Interviewer: The target is the Mor transcription activator domain-containing protein from Candidatus Jettenia: MPKPMSYDALDQLYQRFCADFGPDVAEKVFKVFVQELSGCRISIPKASYFIREARNKRIKMLFHGGNYEELALRFGITTRLVRRIVHGD

The starting antibody Fv, with heavy (HC) and light (LC) chains each numbered sequentially, is: VH: EVKLEESGGGLVQPGGSMKLSCATSGFTLSSLEMDWVRQSPEKGLEWVAEIDNDSPDPATYYAESVKGRFTISRDDSKRRVYLQMNTLRAEDTGIYYCTGTGLKMSDGSYWGQGTLVTVSA VL: DVVMTQTPLSLPVSLGNQASISCRSSQSLLDSDGNTYLHWYLQKPGQSPKLLIYKVSNRYSGVPDRFSGSGSGTDFTLKISRVEAEDLGVYFCSQDQDDTITFGSGTKLEIK

Here is the predicted structure of the unmutated complex.
């Protein structure tokens, strides 16, 4: 059975869960993690991916056909990028 | 005053590589969408690549003719935009302009002076 | 890609006369916001292109009011009401309605 490539990183994550939520919660979370993902190879997206995905959903919800410039200013991105977001997916 | 200044052009053989640089001043680069546009007598103005202002992982877009061979990047702390060009072909010959656009076009549309890239045996 | 077709390719004109340049796109440049994403650029001799008109009819900062744009859908026109010597150069239309940017082939304005 191959070991995780980042054993120190996994232990650091476990210790952080213990510190933030207590050892009982941390153990339950990691038990589920091992049960579901043992032997799997996964890629963890950057935090910016999740923040961006949530932002883009908000942009689509706020869009009403005429407010590209308002959204561009509000979110600090270009109107061209706003247009791509609302026309994408 | 916003200024864009391209550099790094020159003569290169087909199949070679070259990296263009665009120095920016007089405006905050992080508020600009940046593009490369090239110009040749045969094809006129041709958009090449775009990088948005969506830090820290801006999206990039490429013309079909350069996809897989060219890479646009930006370093906002150094106030620079780059175009890495690999596997160059004769049809890549032209003047390469760095361009910048504000959050909306009325906020600003900026072009550099261009740098000549010649791909010739 | 959206193909942009300009006519004429060369336009000789006397100073003080009107000039008219046509641009046609292979698909509608109208967006859901009611704007049409068609722009005009001027490249003066020895210079890089500079924005003149954005979104069909809006003059960019510092552009004289003798320049006007019109059109809709796929058919667009740039007019110069009284051509001056400083208007010499090549005029390009462009679009950025989709994920790409494309330019017309250019119209060279020549003073007779």
């Amino acid at each position: 059975m191959p070991k995780p490539m980042s054993y120190d990183a996994l232990d650091q994550l476990y210790q952080r869960f213990c510190a933030d939520f207590g050892p009982d919660v941390a153990e339950k979370v990691f038990k589920v993690f091992v049960q579901e993902l043992s032997g799997c190879r996964i890629s963890i997206p950057k935090a910016s991916y999740f923040i961006r995905e949530a932002r883009n959903k908000r942009i689509k919800m706020l869009f009403h056909g005429g407010n590209y410039e308002e959204l561009a200013l509000r979110f600090g991105i270009t109107t061209r990028l706003v247009r791509r977001i609302v026309h994408g997916d | 005053e916003v200024k864009l200044e391209e550099s790094g052009g020159g003569l290169v053989q087909p199949g070679g590589s070259m990296k263009l640089s665009c120095a920016t001043s007089g405006f905050t680069l992080s508020s600009l969408e940046m593009d490369w546009v090239r110009q040749s007598p045969e094809k006129g103005l041709e958009w090449v690549a775009e990088i948005d202002n969506d830090s820290p992982d801006p999206a990039t877009y490429y013309a079909e003719s350069v996809k897989g061979r060219f890479t646009i990047s930006r370093d906002d702390s150094k106030r620079r935009v780059y175009l890495q060009m690999n596997t160059l072909r004769a049809e890549d010959t032209g003047i390469y302009y760095c361009t910048g656009t504000g959050l909306k076009m009325s906020d600003g549309s900026y072009w550099g002076q261009g740098t000549l890239v010649t791909v010739s045996a | 890609d959206v193909v942009m077709t300009q006519t004429p390719l060369s336009l000789p004109v006397s100073l003080g006369n009107q000039a008219s340049i046509s641009c046609r796109s292979s698909q509608s440049l109208l967006d859901s916001d009611g704007n049409t994403y068609l722009h005009w650029y001027l490249q003066k001799p020895g210079q890089s292109p500079k924005l003149l008109i954005y979104k069909v009819s809006n003059r960019y900062s510092g552009v004289p009011d003798r320049f006007s744009g019109s059109g809709s859908g796929t058919d667009f026109t740039l007019k110069i009401s009284r051509v001056e010597a400083e208007d010499l150069g090549v005029y390009f239309c462009s679009q950025d309605q989709d994920d790409t940017i494309t330019f017309g082939s250019g119209t060279k304005l020549e003073i007779k």

Designer: Every structure and binding outcome here is computed, not measured.

Interviewer: Categorise LC D99G, in CDR-L3: affinity-enhancing, reducing or neutral?

Designer: Predicted to be about neutral. Neither the start nor this variant docks convincingly, so the lost charge has no contacts to explain it. The start remains our baseline.

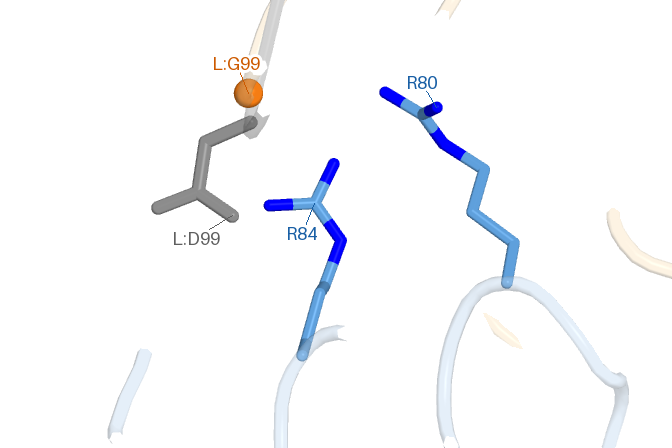
LC D99G near target R80 and R84, with the old side chain gray, the new one orange and target residues blue. Only one of the repeated predictions is pictured each time, with dashes for its possible hydrogen bonds; a bond that most other predictions lack is treated as absent in the text.

Interviewer: If HC E50N removes an acid from CDR-H2, does binding suffer?

Designer: No, it is predicted to hold roughly steady, still without a reliable placement. The baseline stays.

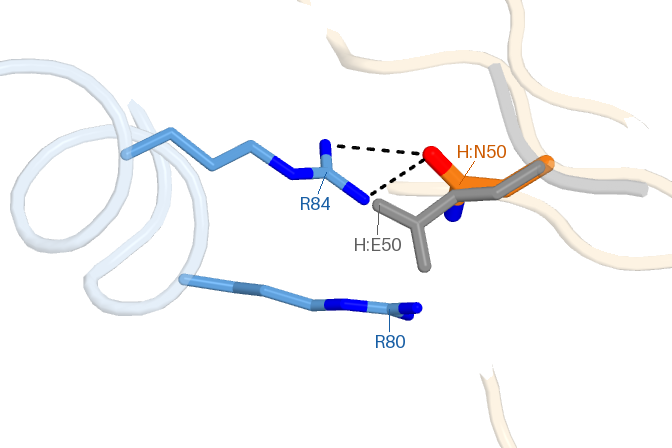
HC E50N near target R80 and R84.

Interviewer: Estimate whether HC G102Y in CDR-H3, with LC D99W, improves, impairs or maintains binding.

Designer: It likely impairs it, by prediction. Both add bulky rings, but with no trustworthy pose I can't blame either. Neither is kept.

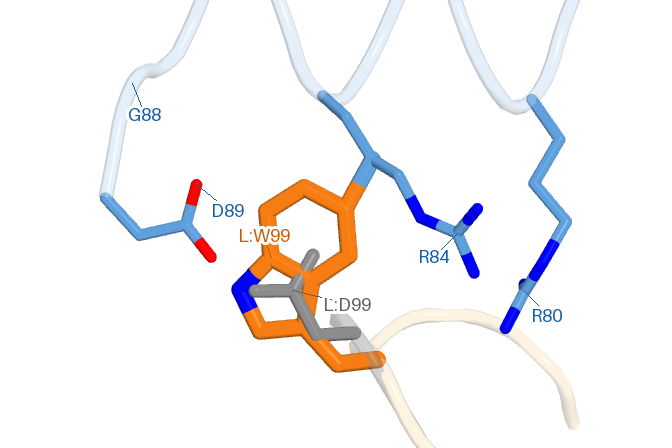
LC D99W with target R80, R84, G88 and D89.

Interviewer: Would you expect HC A59G, HC L103M and LC Q97Y together to help engagement?

Designer: Yes, the predicted gain is large, and a defined pose appears. HC M103 lies against target G76, I77 and T78, and its backbone hydrogen-bonds to T79. The LC Y97 backbone bonds to target R83, while HC G59 makes no consistent contact. Flexible methionine may help CDR-H3 settle, but the credit can't be divided. All three enter the baseline.

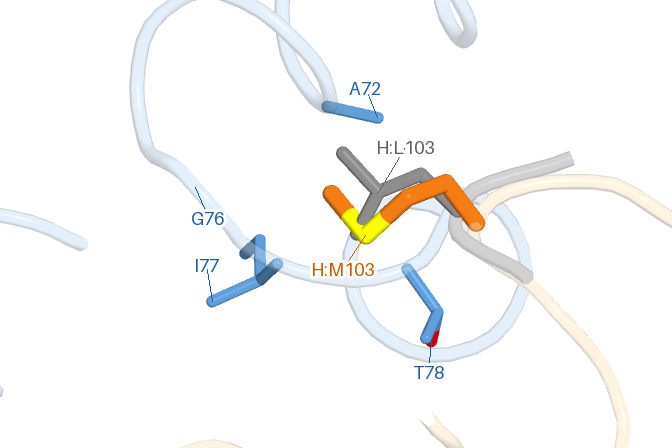
HC L103M with target A72, G76, I77 and T78.

Interviewer: HC K104 forms a salt bridge with target E69, and the LC Y97 backbone bonds to R83. Categorise HC K104Y with LC Y97E.

Designer: Strongly affinity-reducing, in the model. HC Y104 rests on target E69 and T79 but cannot pair charges, and LC E97 only grazes R83 and H87. HC M103 also loses its packing. The lost lysine bridge may contribute, though it isn't tested alone. The baseline stands.

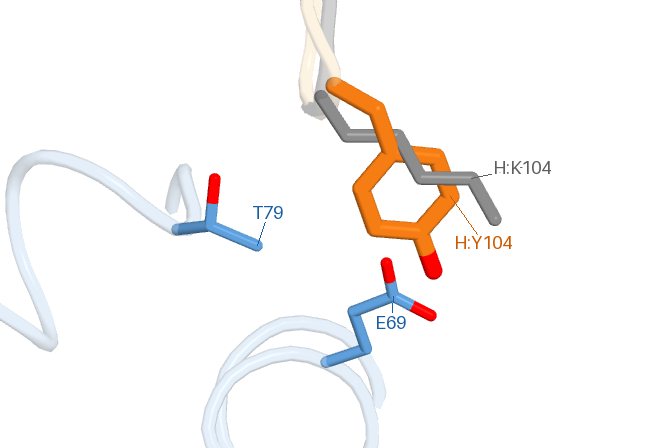
HC K104Y with target E69 and T79.

Interviewer: LC Y37, in CDR-L1, leans on target R83. Does binding suffer with LC Y37D?

Designer: Yes, the predicted loss is large, although the aspartate forms a salt bridge with R83. HC M103 slips off target I77 and T78, and HC D57 loses its bridge to K46. The broad ring probably supports the arginine in a way a short acid cannot. Tyrosine stays.

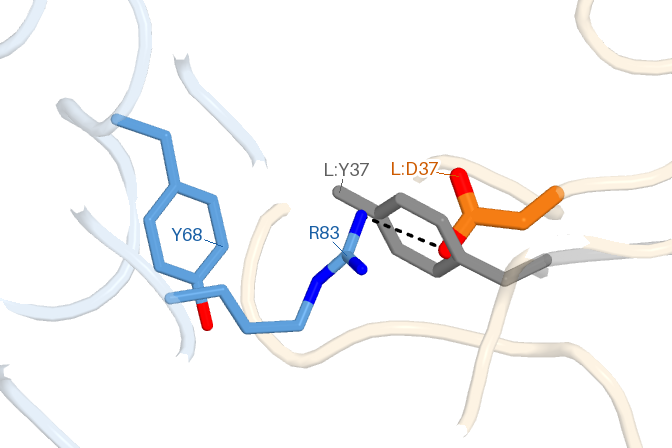
LC Y37D with target Y68 and R83.

Interviewer: HC E33 touches target T78 and R80, HC N53 bonds to the T78 backbone, and HC M103 sits along G76 to T79. What's your estimate for HC E33R, N53I and M103F together?

Designer: Predicted binding is greatly impaired, and the docking becomes unreliable. An arginine facing target R80 plausibly causes repulsion, but the three mutations are confounded. None carries forward.

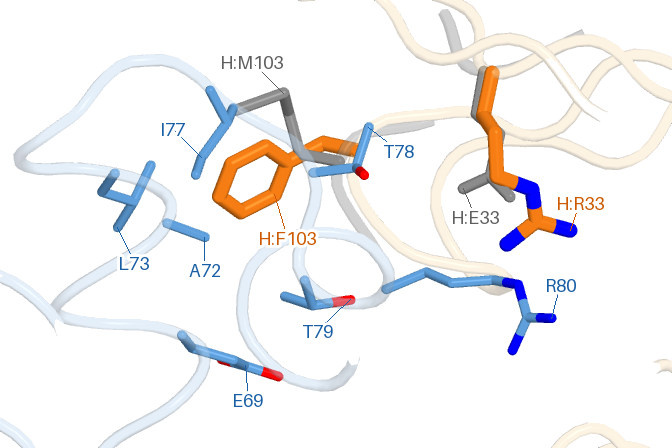
HC M103F and E33R with target E69, A72, L73, I77, T78, T79 and R80.

Interviewer: The LC D99 backbone bonds to target R84. Would you expect LC D99G, paired with HC M103F, to help?

Designer: Yes, the model says it should. HC F103 keeps the T79 hydrogen bonds and now covers target E69, A72, L73 and T79, a partly nonpolar patch suited to a ring. The LC G99 backbone reaches target R84 and D89. LC D96 gains bridges to R80 and R83, while LC D31 loses its bridge to R83. Either mutation could be responsible, and both join the baseline.

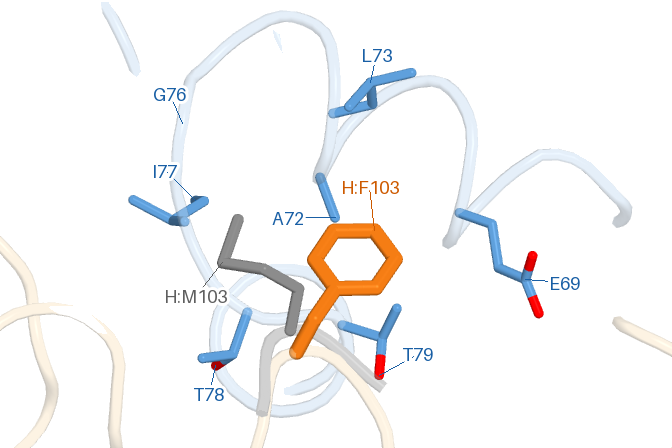
HC M103F with target E69, A72, L73, G76, I77, T78 and T79.

Interviewer: HC D52, in CDR-H2, contacts target L81. Categorise HC D52E.

Designer: Affinity-enhancing, as predicted. Glutamate keeps L81 and adds a salt bridge to target R55, presumably through its extra reach. HC D54 gives up bridges to R52 and R55, but HC D57 pairs with R52 and HC D35 with R80. This becomes the baseline.

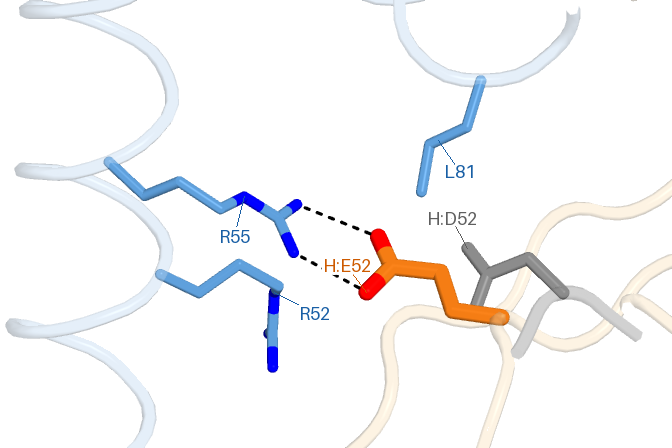
HC D52E with target R52, R55 and L81.

Interviewer: So HC D35 and E52 both pair with arginines, and HC G102 brushes target T78. Does binding suffer with HC D35L, E52R and G102D?

Designer: Yes, severely in the prediction, with no dependable pose left. Two bridging acids disappear and a positive charge is introduced near target R55, which probably spoils the charge match. Individual effects are unresolved, and all are dropped.

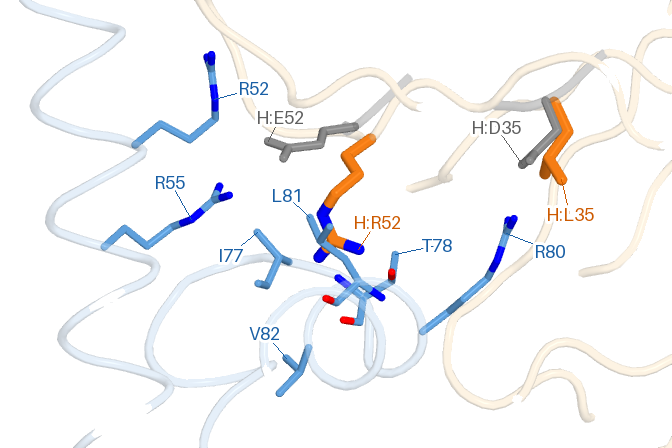
HC E52R and D35L, overlaid on the baseline's pose, with target R52, R55, I77, T78, R80, L81 and V82.

Interviewer: Estimate the effect of HC D35H alone, at that CDR-H1 bridge to target R80.

Designer: The model suggests it impairs binding. Histidine hardly reaches R80, and the bridge from HC D57 to target R52 also goes. A mostly neutral ring seems a poor substitute for the acid, so aspartate stays.

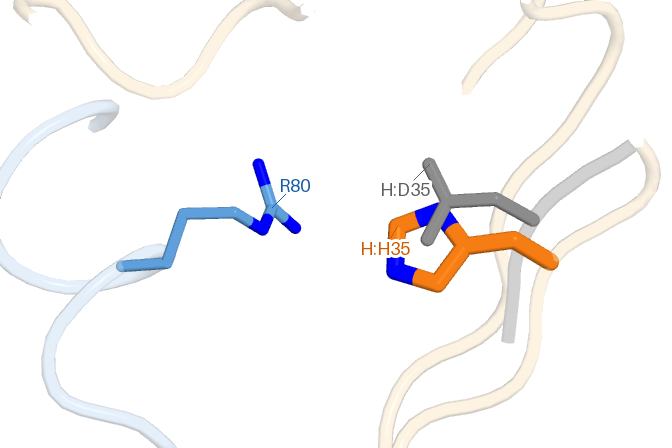
HC D35H with target R80.

Interviewer: Would you expect HC D35E, HC F103L and LC Y97L to help? The current residues contact target R80, the patch around L73, and R83 and H87, respectively.

Designer: No, they are predicted to hinder engagement. HC E35 still bridges R80, but HC L103 loses packing against target E69 and T79, and LC L97 loses H87. The smaller side chains may cover too little, though the longer acid could also matter. The baseline is unchanged.

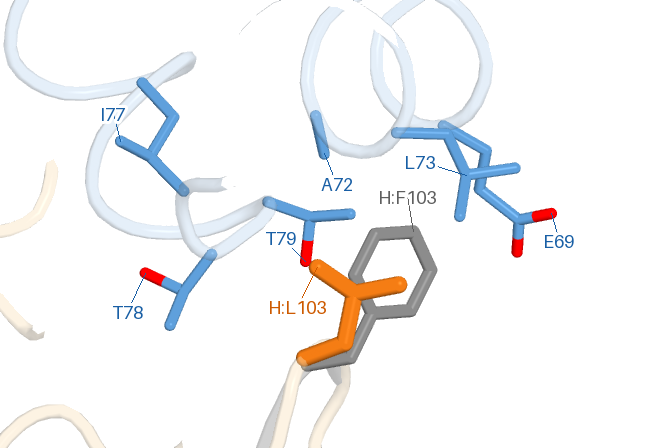
HC F103L with target E69, A72, L73, I77, T78 and T79.

Interviewer: HC P58 and G59, in CDR-H2, only skim target R52. Categorise HC P58V with G59H.

Designer: Strongly affinity-reducing, by computation. HC H59 presses against R52 and V58 makes no lasting contact. HC D57 loses its R52 bridge, and HC N53 its bond to the target G76 backbone. Proline and glycine may shape the loop that positions those neighbours, and both stay.

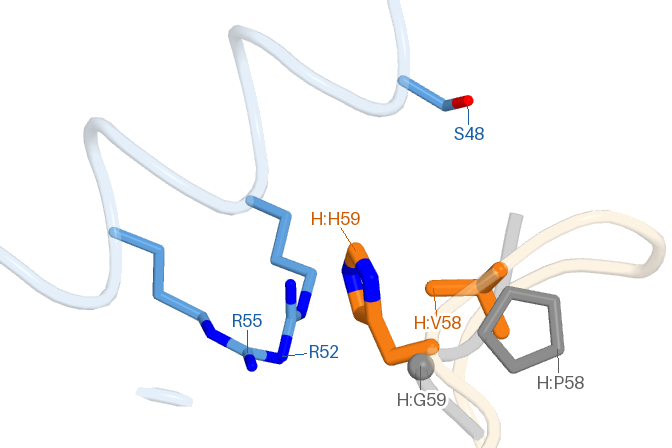
HC G59H and P58V with target S48, R52 and R55.

Interviewer: LC S32 bonds to the backbone of target G65. If LC S32F is combined with HC G59A, does binding suffer?

Designer: Yes, predicted binding falls. LC F32 finds target F63 and H87, but both it and LC D33 lose their bonds to G65. HC A59 contacts target R52, and the HC D57 bridge is lost again. The new packing apparently doesn't repay the polar contacts, so neither is kept.

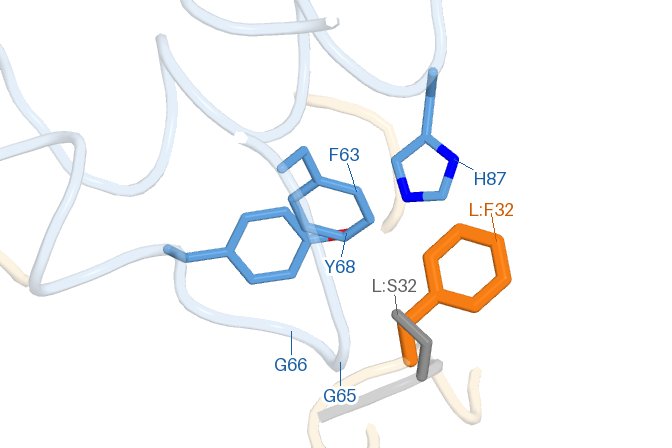
LC S32F with target F63, G65, G66, Y68 and H87.

Interviewer: HC N53 bonds to the target G76 backbone, and HC F103 covers E69, A72, L73 and T79. Estimate HC N53V with F103M.

Designer: It likely improves binding, according to the model. HC V53 trades the hydrogen bond for nonpolar contact with target I77. HC M103 retains A72, L73 and the T79 bonds, while HC K104 gains packing on E69 and HC E50 on R80. Valine against isoleucine is a plausible benefit, but isn't isolated. Both are kept.

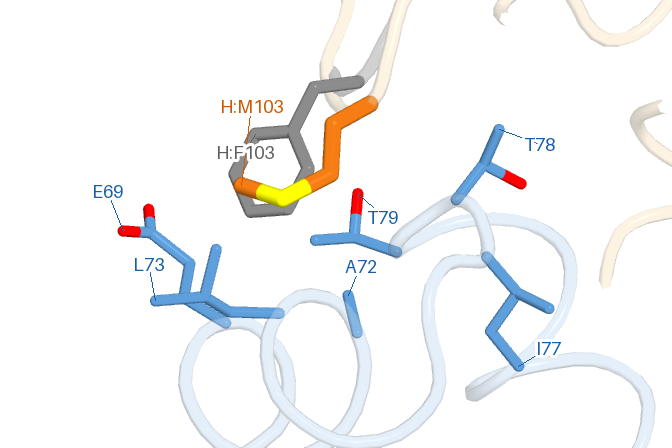
HC F103M with target E69, A72, L73, I77, T78 and T79.

Interviewer: Which design comes out best overall?

Designer: That one, with a confident modelled interface and far better predicted binding than the start. It carries HC D52E, N53V, A59G and L103M, plus LC Q97Y and D99G: VH: EVKLEESGGGLVQPGGSMKLSCATSGFTLSSLEMDWVRQSPEKGLEWVAEIEVDSPDPGTYYAESVKGRFTISRDDSKRRVYLQMNTLRAEDTGIYYCTGTGMKMSDGSYWGQGTLVTVSA VL: DVVMTQTPLSLPVSLGNQASISCRSSQSLLDSDGNTYLHWYLQKPGQSPKLLIYKVSNRYSGVPDRFSGSGSGTDFTLKISRVEAEDLGVYFCSQDYDGTITFGSGTKLEIK

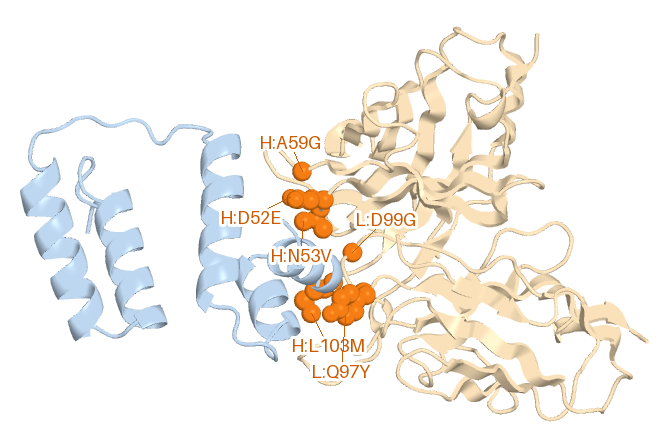
The final complex, with the target pale blue, the binder pale orange and side chains that differ from the start as orange spheres.

Interviewer: What does this target want from a binder?

Designer: The predictions favor acids facing its arginines: HC E33, D35 and E50 around target R80, with E50 also reaching R84, HC E52 at R55, HC D57 at R52 and LC D96 at R83. Target E69 takes the opposite charge, from HC K104.

They also favor methionine or phenylalanine at HC 103, against target A72 and L73 with backbone bonds to T79, and valine at HC 53 beside I77. Tyrosines at LC 37 and 97 pack against target R83 and H87. Small residues appear to suit the loops: serine at LC 32, glycine at LC 99, and proline and glycine at HC 58 and 59.

They argue against placing positive charge near the arginines, removing the HC 35 acid, or adding bulk to those loops, though much of that evidence comes from combined mutations. And as LC Y37D shows, a new salt bridge can accompany much weaker predicted binding when it replaces useful packing.